A tryptophan, with its broad indole ring, sits on a loop beside the β-strands that form the core of this site. The target is a methyltransferase FkbM domain-containing protein from a Verrucomicrobiota bacterium, and the binder is a 72-residue miniprotein that meets it with one strand and two helices. Every structure and every effect on binding described here is a computational prediction, with nothing measured.

Target sequence: MSGLFIPSNYQTQCCSASWAGAALILIADPVKIARFEKLRPHDQNICAAVADTPHDMVYLEYPRGFTNRIANPGEEDLLSGCGEKPLKATPIRMTTLTDIIEQSAFQGQHFHYLNIDCEGQDLSVLKGLDFFRYSPHLITMEAWTKTDQAELTAFLHCLGYQLTDIVRITLFFNKCPASVV

Starting binder: RRRFFRSSSGNVLVMIFPLPISQSKLTQLIKKVYEELEERRDDDDDDEDDDRFDRLLFYDLLFDDLGEEALR

Structure prediction before any mutation:
Amino acid sequence: MSGLFIPSNYQTQCCSASWAGAALILIADPVKIARFEKLRPHDQNICAAVADTPHDMVYLEYPRGFTNRIANPGEEDLLSGCGEKPLKATPIRMTTLTDIIEQSAFQGQHFHYLNIDCEGQDLSVLKGLDFFRYSPHLITMEAWTKTDQAELTAFLHCLGYQLTDIVRITLFFNKCPASVV
Amino acid sequence: RRRFFRSSSGNVLVMIFPLPISQSKLTQLIKKVYEELEERRDDDDDDEDDDRFDRLLFYDLLFDDLGEEALR
Repeated sequence: MSGLFIPSNYQTQCCSASWAGAALILIADPVKIARFEKLRPHDQNICAAVADTPHDMVYLEYPRGFTNRIANPGEEDLLSGCGEKPLKATPIRMTTLTDIIEQSAFQGQHFHYLNIDCEGQDLSVLKGLDFFRYSPHLITMEAWTKTDQAELTAFLHCLGYQLTDIVRITLFFNKCPASVV
Repeated sequence: RRRFFRSSSGNVLVMIFPLPISQSKLTQLIKKVYEELEERRDDDDDDEDDDRFDRLLFYDLLFDDLGEEALR
């Protein structure tokens, strides 16, 4: 475990740097976000579930918390080979990335980098971002199959991004100059 | 695949950098961080959700590199 994070190690007195962190971190799971709040107190950490449109869903919590998930209507438990049952089911409100940014300390600000790690919901997250208002220079996300990669590439290409690098399964999409139409 | 645990809880990182940095340099720094993270990846992490730990390491490496660039 590393010690203090960079902002705490290099913090200097400055009249406008009170929120010092360079990151907005969104995590739907309250256990995971609480860990980030402890270890990254200078960033803005928000417990939020992100999708393409606002809507209500159910959040399922399991004994082994890493299998916590958002339930879909009619979804069967694909992880249950031995009958694991959720410990509890709670209402959760899905929101959009644009709406969360508008409620954050970063409202209206340009940001350079967007990393998406939502395992199968990455495209939904992108569809909830207004790229005319918020278009990062670099977007990274994972694609496990060529089909997933092609879908993400086609979507982002229409928004002025090109796939420029791949590190194992991580795709790097860079914003093209405005001459791309 | 051993990492087919479905986590539908989203992790989304939005970074705001008040410092001037070219798109090419940003890409190189992030790429370097991912390459370093891949060198550290544990083959046996499929029994637990270590995603949040890897994410903390990812952010530590990223902010180290960006902090050094900011002091340039």

Each step mutates the parent, meaning the best design so far. Target residues are marked as such, and all others are the binder's.

## Step 1: The end of the strand

In p.Phe17Pro + p.Asp54Arg, the outgoing phenylalanine lies against target His112 and Tyr113, while Asp54 in helix 2 has no stable partner. The modelled interface improves, and both mutations are kept. The binder shifts, bringing Pro17 against target Trp19 and Phe106, and Arg54 stays free. Proline may suit the point where the strand ends, but its effect is not isolated.

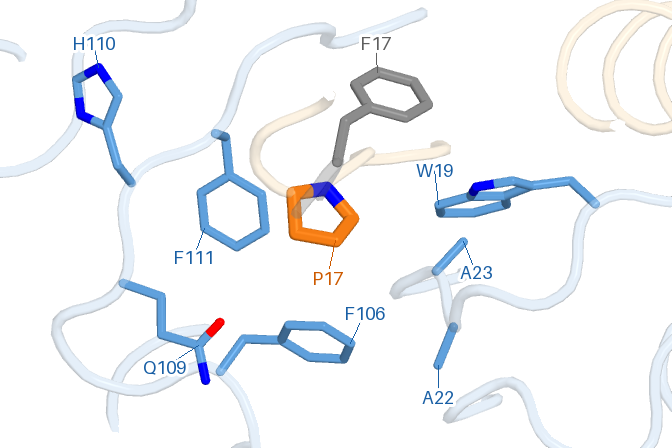
Binder p.Phe17Pro, old side chain gray and new orange, with target residues including Trp19 and Phe106 in blue. The close-ups each come from a single predicted structure, whose polar contacts are dashed; the text counts only contacts that most of the models share.

## Step 2: A loop and both helices

Next is p.Arg6Gln + p.Lys31Leu + p.Tyr59Gln. Arg6 is unengaged, Lys31 in helix 1 forms a salt bridge with target Asp165, and Tyr59 in helix 2 meets target Phe36. The set is computed to be strongly unfavorable. The pose moves, Leu31 cannot make the bridge, and both glutamines only graze the target. Losing a charge pair and an aromatic contact together probably explains the cost.

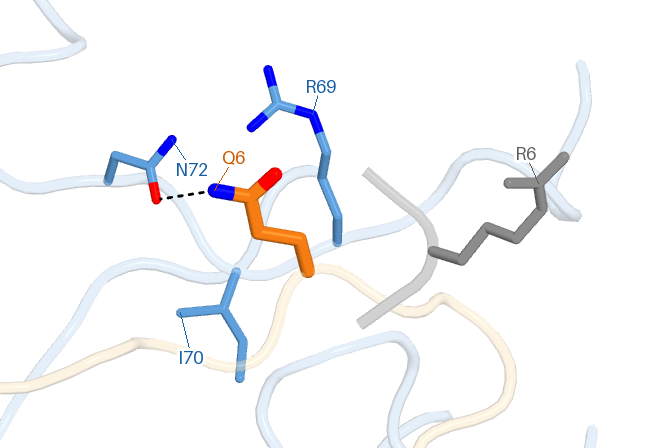
Binder p.Arg6Gln near target Arg69 and Ile70, with the old binder overlaid on the new pose.

## Step 3: Just past the strand

Before p.Pro18Ile + p.Phe53Ile, loop residue Pro18 rests on target His110 and Phe53 makes no lasting contact. The modelled interface improves, giving a new parent. Ile18 forms a backbone hydrogen bond with target His110 and also reaches target Phe111 and His112, while Ile53 remains free. Proline lacks an amide hydrogen, so restoring one plausibly extends the backbone pairing, though Ile53 may contribute.

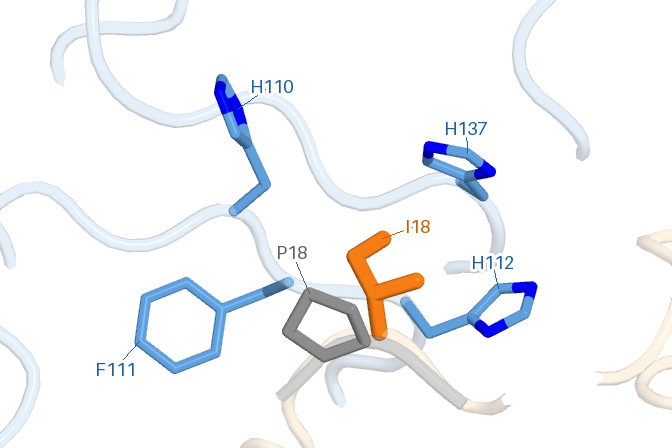
Binder p.Pro18Ile beside target His110, Phe111 and His112.

## Step 4: The strand and helix 1

The mutations are p.Val12Ile + p.Ile30Val + p.Glu38Tyr. Val12 touches target Ile27, Ile30 sits among target Tyr113, Leu138 and Phe172, and Glu38 pairs with target Arg168. Together they are computed to be unfavorable and are dropped. Ile12 adds target Phe36, Val30 keeps the same neighbors, and Tyr38 trades the salt bridge for hydrogen bonds to target Thr170. Met15 and Ile16 lose some packing, which may matter, but no single mutation stands out as the cause.

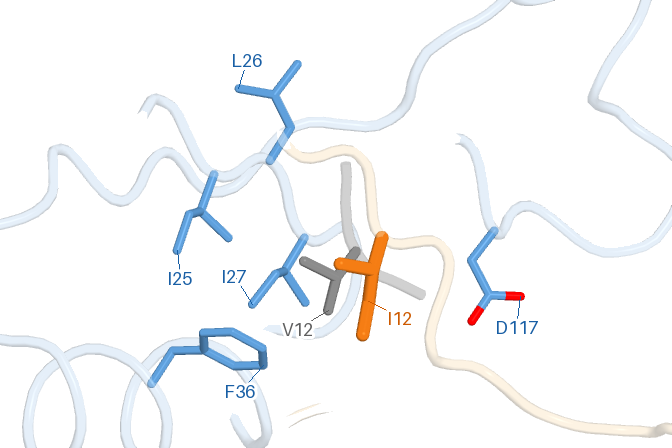
Binder p.Val12Ile with target Ile27, Phe36 and Asp117.

## Step 5: The first loop and helix 2

With p.Ser9Thr + p.Phe58Tyr + p.Glu68Ala, the contacts at stake are Ser9 on target Asp29, Phe58 on target Asn115, and Glu68 brushing target Ala17. The modelled interface deteriorates, so the parent stays. Thr9 gains a backbone hydrogen bond to target Asp29, but the binder moves and neither Tyr58 nor Ala68 holds a contact. Lost packing along strand residues 14 to 16 may outweigh the new bond.

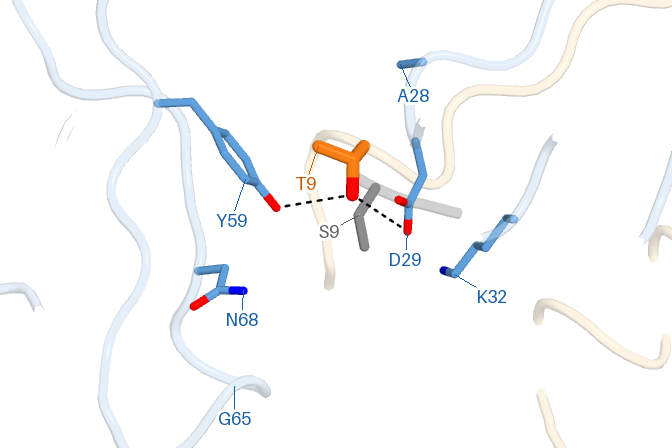
Binder p.Ser9Thr near target Ala28, Asp29 and Lys32.

## Step 6: Aromatic replacements

Now comes p.Leu26His + p.Arg41Trp + p.Tyr59Phe. Leu26 lies against target His112 and Leu138, and Arg41 is near the like charge of target Arg168. Tyr59 contacts target Ile25, Phe36, Leu39 and Arg40 and hydrogen-bonds to target Asp43. The modelled interface deteriorates sharply, and the set is discarded. In a shifted pose, His26 leaves target Leu138, Trp41 finds no partner, and Phe59 retains only target Phe36. Both the polar histidine and the missing hydroxyl are plausible causes.

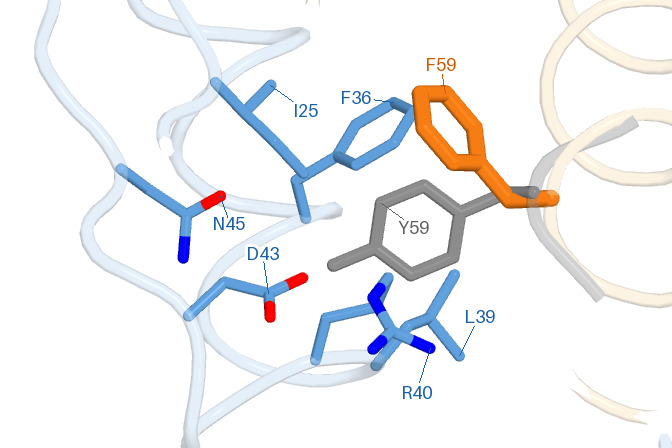
Binder p.Tyr59Phe with target Phe36, Leu39, Arg40 and Asp43.

## Step 7: The entry to the strand

In p.Asn11Arg + p.Leu57Ile, the original asparagine touches target Cys118 and the leucine has no steady partner. The modelled interface is essentially unchanged, and the parent is retained. Arg11 keeps that contact and shows a backbone bond to target Ala28, while Ile57 reaches target Tyr10. Losses at Ile14's future position, still a valine here, and at Tyr59 may offset these gains.

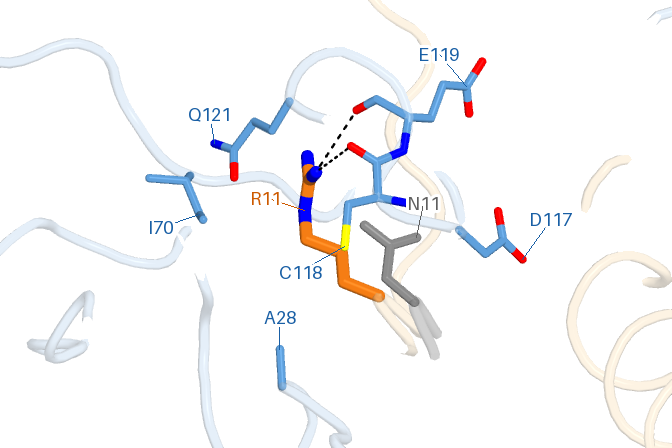
Binder p.Asn11Arg near target Ala28, Cys118 and Glu119.

## Step 8: Smaller, branched side chains

The pair p.Leu19Thr + p.Arg52Val replaces a loop leucine lying on target Trp19 and a helix 2 arginine close to target Arg35. It is computed to be unfavorable and is not kept. Thr19 adds a hydrogen bond to target His112, and Val52 meets target Lys32 and Arg35 without charge repulsion. These contacts do not explain the result, although packing lost at Met15, Ile30 and Phe58 might.

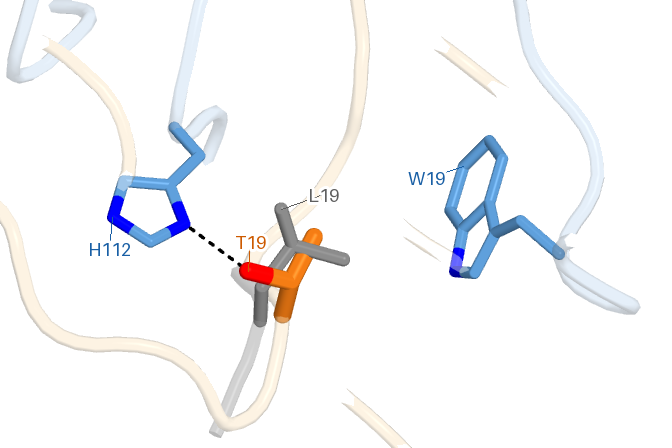
Binder p.Leu19Thr beside target Trp19 and His112.

## Step 9: The middle of the strand

Here we have p.Val14Ile + p.Met15Leu + p.Asp60Val. Val14 touches target Ile25, Met15 reaches among target Leu24, Leu97, Ile101, Phe111 and Leu114, and Asp60 is unengaged. The combination is computed to be favorable and becomes the parent. Both strand positions keep their backbone bonds, Leu15 touches only target Leu24, Phe111 and Leu114, and Val60 stays free. A snugger hydrophobic fit is possible, but the contacts offer no clear explanation.

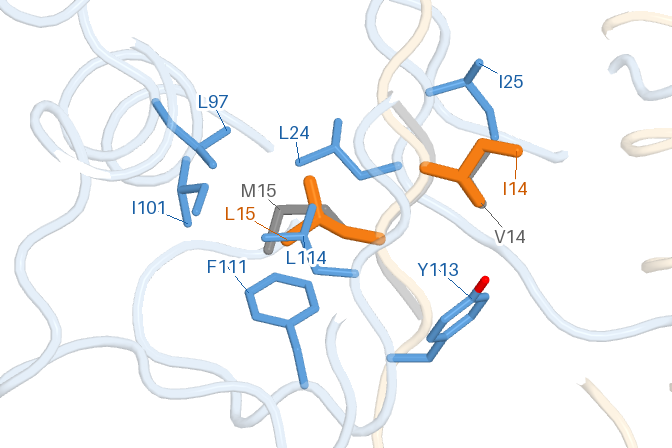
Binder p.Val14Ile + p.Met15Leu among target Leu24, Ile25, Phe111 and Leu114.

## Step 10: A methyl group and a charge

Ahead of p.Val12Ile + p.Leu61Asp, Val12 pairs its backbone with target Asp117 and Leu61 has no regular target contact. This pair is computed to be strongly unfavorable, and the parent stands. Ile12 keeps the bond and adds target Ile27, Asp61 touches nothing steadily, and Ile14 and Pro17 lose packing. Aspartate, a poor helix former, may unsettle helix 2 or the binder's own core.

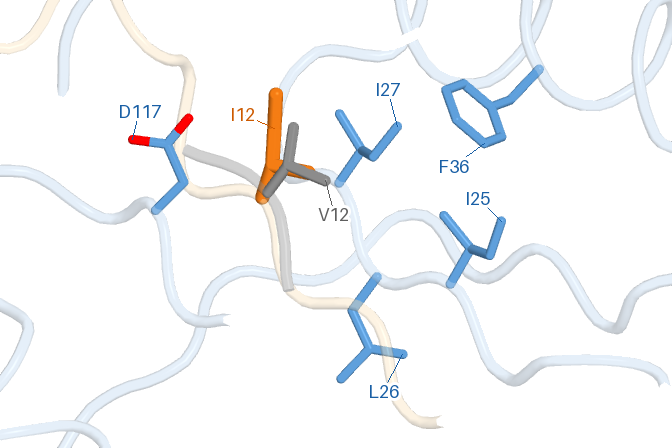
Binder p.Val12Ile near target Ile25, Ile27 and Asp117.

## Step 11: Bulk on both helices

The mutations p.Glu38Tyr + p.Gly67Ile replace the salt-bridge partner of target Arg168 and a glycine that skims target Ala17, Ser18 and Trp19. The modelled interface deteriorates, and neither is carried forward. Tyr38 again bonds to target Thr170, while Ile67 meets target Tyr10, Cys14 and Gly21. Both Ile16 and Pro17 lose target Trp19, suggesting that bulk at position 67 disturbs that loop.

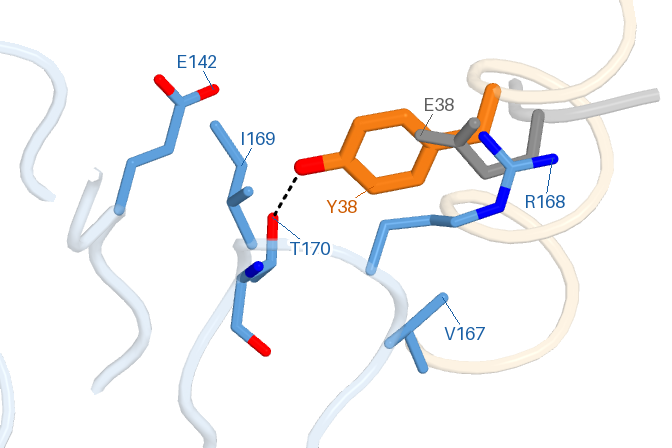
Binder p.Glu38Tyr with target Val167, Arg168 and Thr170.

## Step 12: The early strand and its loop

For p.Ser8Pro + p.Leu13Ile, Ser8 starts on target Ile70, and Leu13 in a pocket of target Leu26, Val50, Leu97, Ile116, Cys118 and Val125. The effect is computed to be about neutral, leaving the parent in place. Pro8 touches target Arg69 instead, and Ile13 loses target Leu97 and Ile116. Its remaining packing and its backbone bond to target Leu26 apparently suffice.

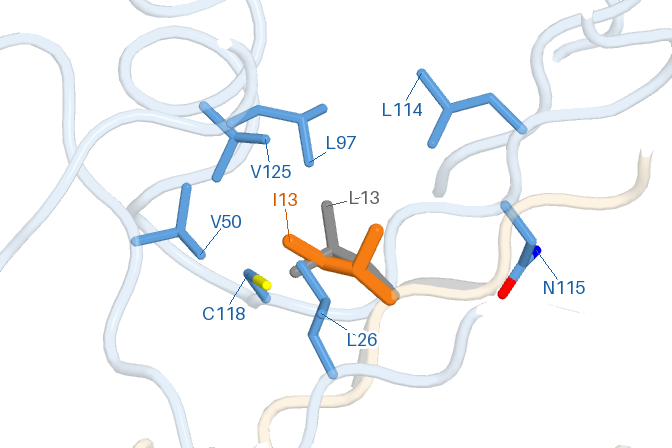
Binder p.Leu13Ile among target Leu26, Val50, Leu97 and Val125.

## Step 13: Neighbors in helix 2

In effect, p.Phe63Glu + p.Asp64Phe swaps a ring and an acid. Phe63 bonds through its backbone to target Trp19 and nestles among target Trp19, Ala23, Ile25 and Arg40, while Asp64 only brushes target Ala17 and Ser18. The modelled interface deteriorates greatly, and the swap is rejected. The binder repositions, Glu63 disengages, and Phe64 reaches target Trp19 alone. A ring moved one position around the helix probably cannot fill the same hollow.

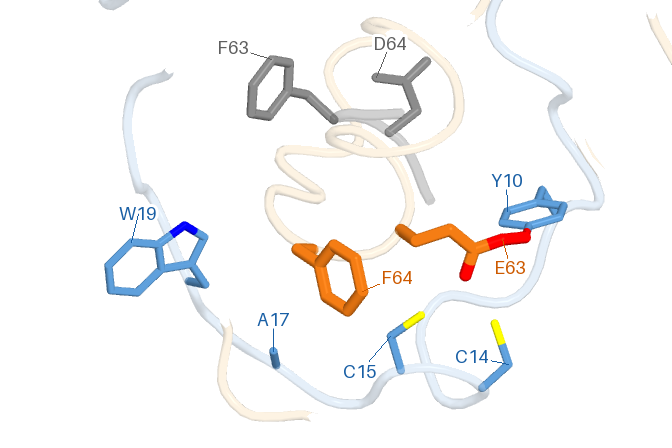
Binder p.Phe63Glu + p.Asp64Phe near target Ala17 and Trp19, with the old binder overlaid on the new pose.

## Step 14: One extra carbon each

In p.Val12Ile + p.Asp45Glu, Val12 again begins paired with target Asp117, and Asp45 is a free loop residue. The modelled interface holds about level, so the parent remains. Ile12 now touches target Ile25, Ile27 and Phe36 to no evident benefit, and Glu45 stays free. This tolerance points to Asp61 as the likelier problem in step 10.

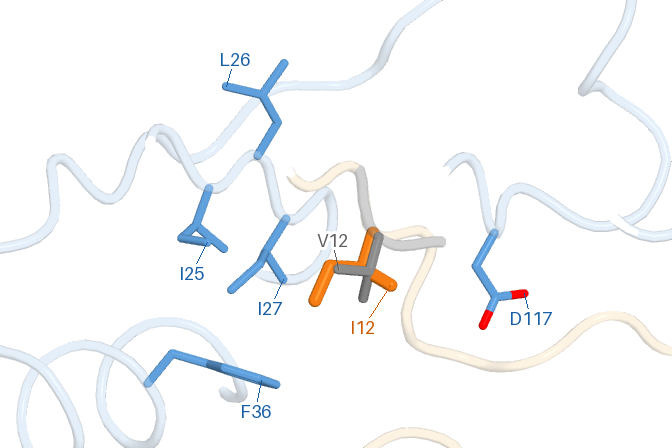
Binder p.Val12Ile beside target Ile25, Ile27 and Phe36.

## Step 15: Along helix 1

The pair p.Ile30Val + p.Glu38Tyr revisits the isoleucine on target Tyr113, Leu138 and Phe172 and the glutamate bridging to target Arg168. It is computed to make little difference and is not adopted. Val30 keeps those neighbors, Tyr38 bonds to target Thr170, and Asp42 takes up the salt bridge, perhaps compensating. Each mutation from step 4 is thus tolerated in another setting, so that loss may arise from combining them.

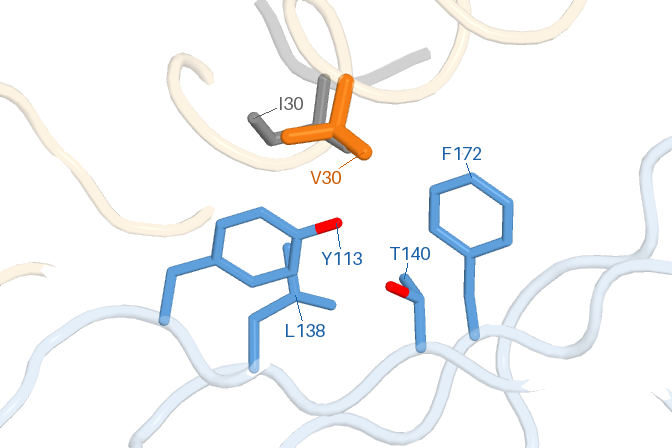
Binder p.Ile30Val with target Tyr113, Leu138 and Phe172.

## What the target wants

The best design comes from step 9 and carries p.Val14Ile + p.Met15Leu + p.Phe17Pro + p.Pro18Ile + p.Phe53Ile + p.Asp54Arg + p.Asp60Val. Its modelled interface improves greatly on the start and is predicted with confidence.

Final binder: RRRFFRSSSGNVLILIPILPISQSKLTQLIKKVYEELEERRDDDDDDEDDDRIRRLLFYVLLFDDLGEEALR

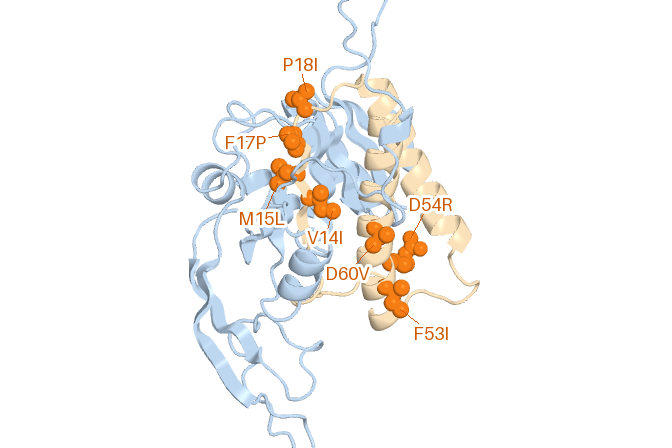
The final complex, with the target pale blue, the binder pale orange, and side chains that differ from the start as orange spheres.

The predictions favor a hydrophobic binder strand whose backbone pairs with target Leu24 to Ala28 on one side and target His110 to Asp117 on the other. Aliphatic side chains suit positions 12 to 16, followed by proline at 17 against target Trp19 and a residue with a free backbone amide, such as isoleucine, at 18.

In helix 1, the favored designs keep nonpolar residues at 26 and 30 over target Leu138, and lysine at 31 opposite target Asp165. In helix 2, they keep tyrosine at 59 by target Phe36 and phenylalanine at 63 by target Trp19. Although the mutations come in groups, the predictions argue against acids at 61 or 63, bulk at 67, and new hydrogen bonds gained at the expense of packing along the strand.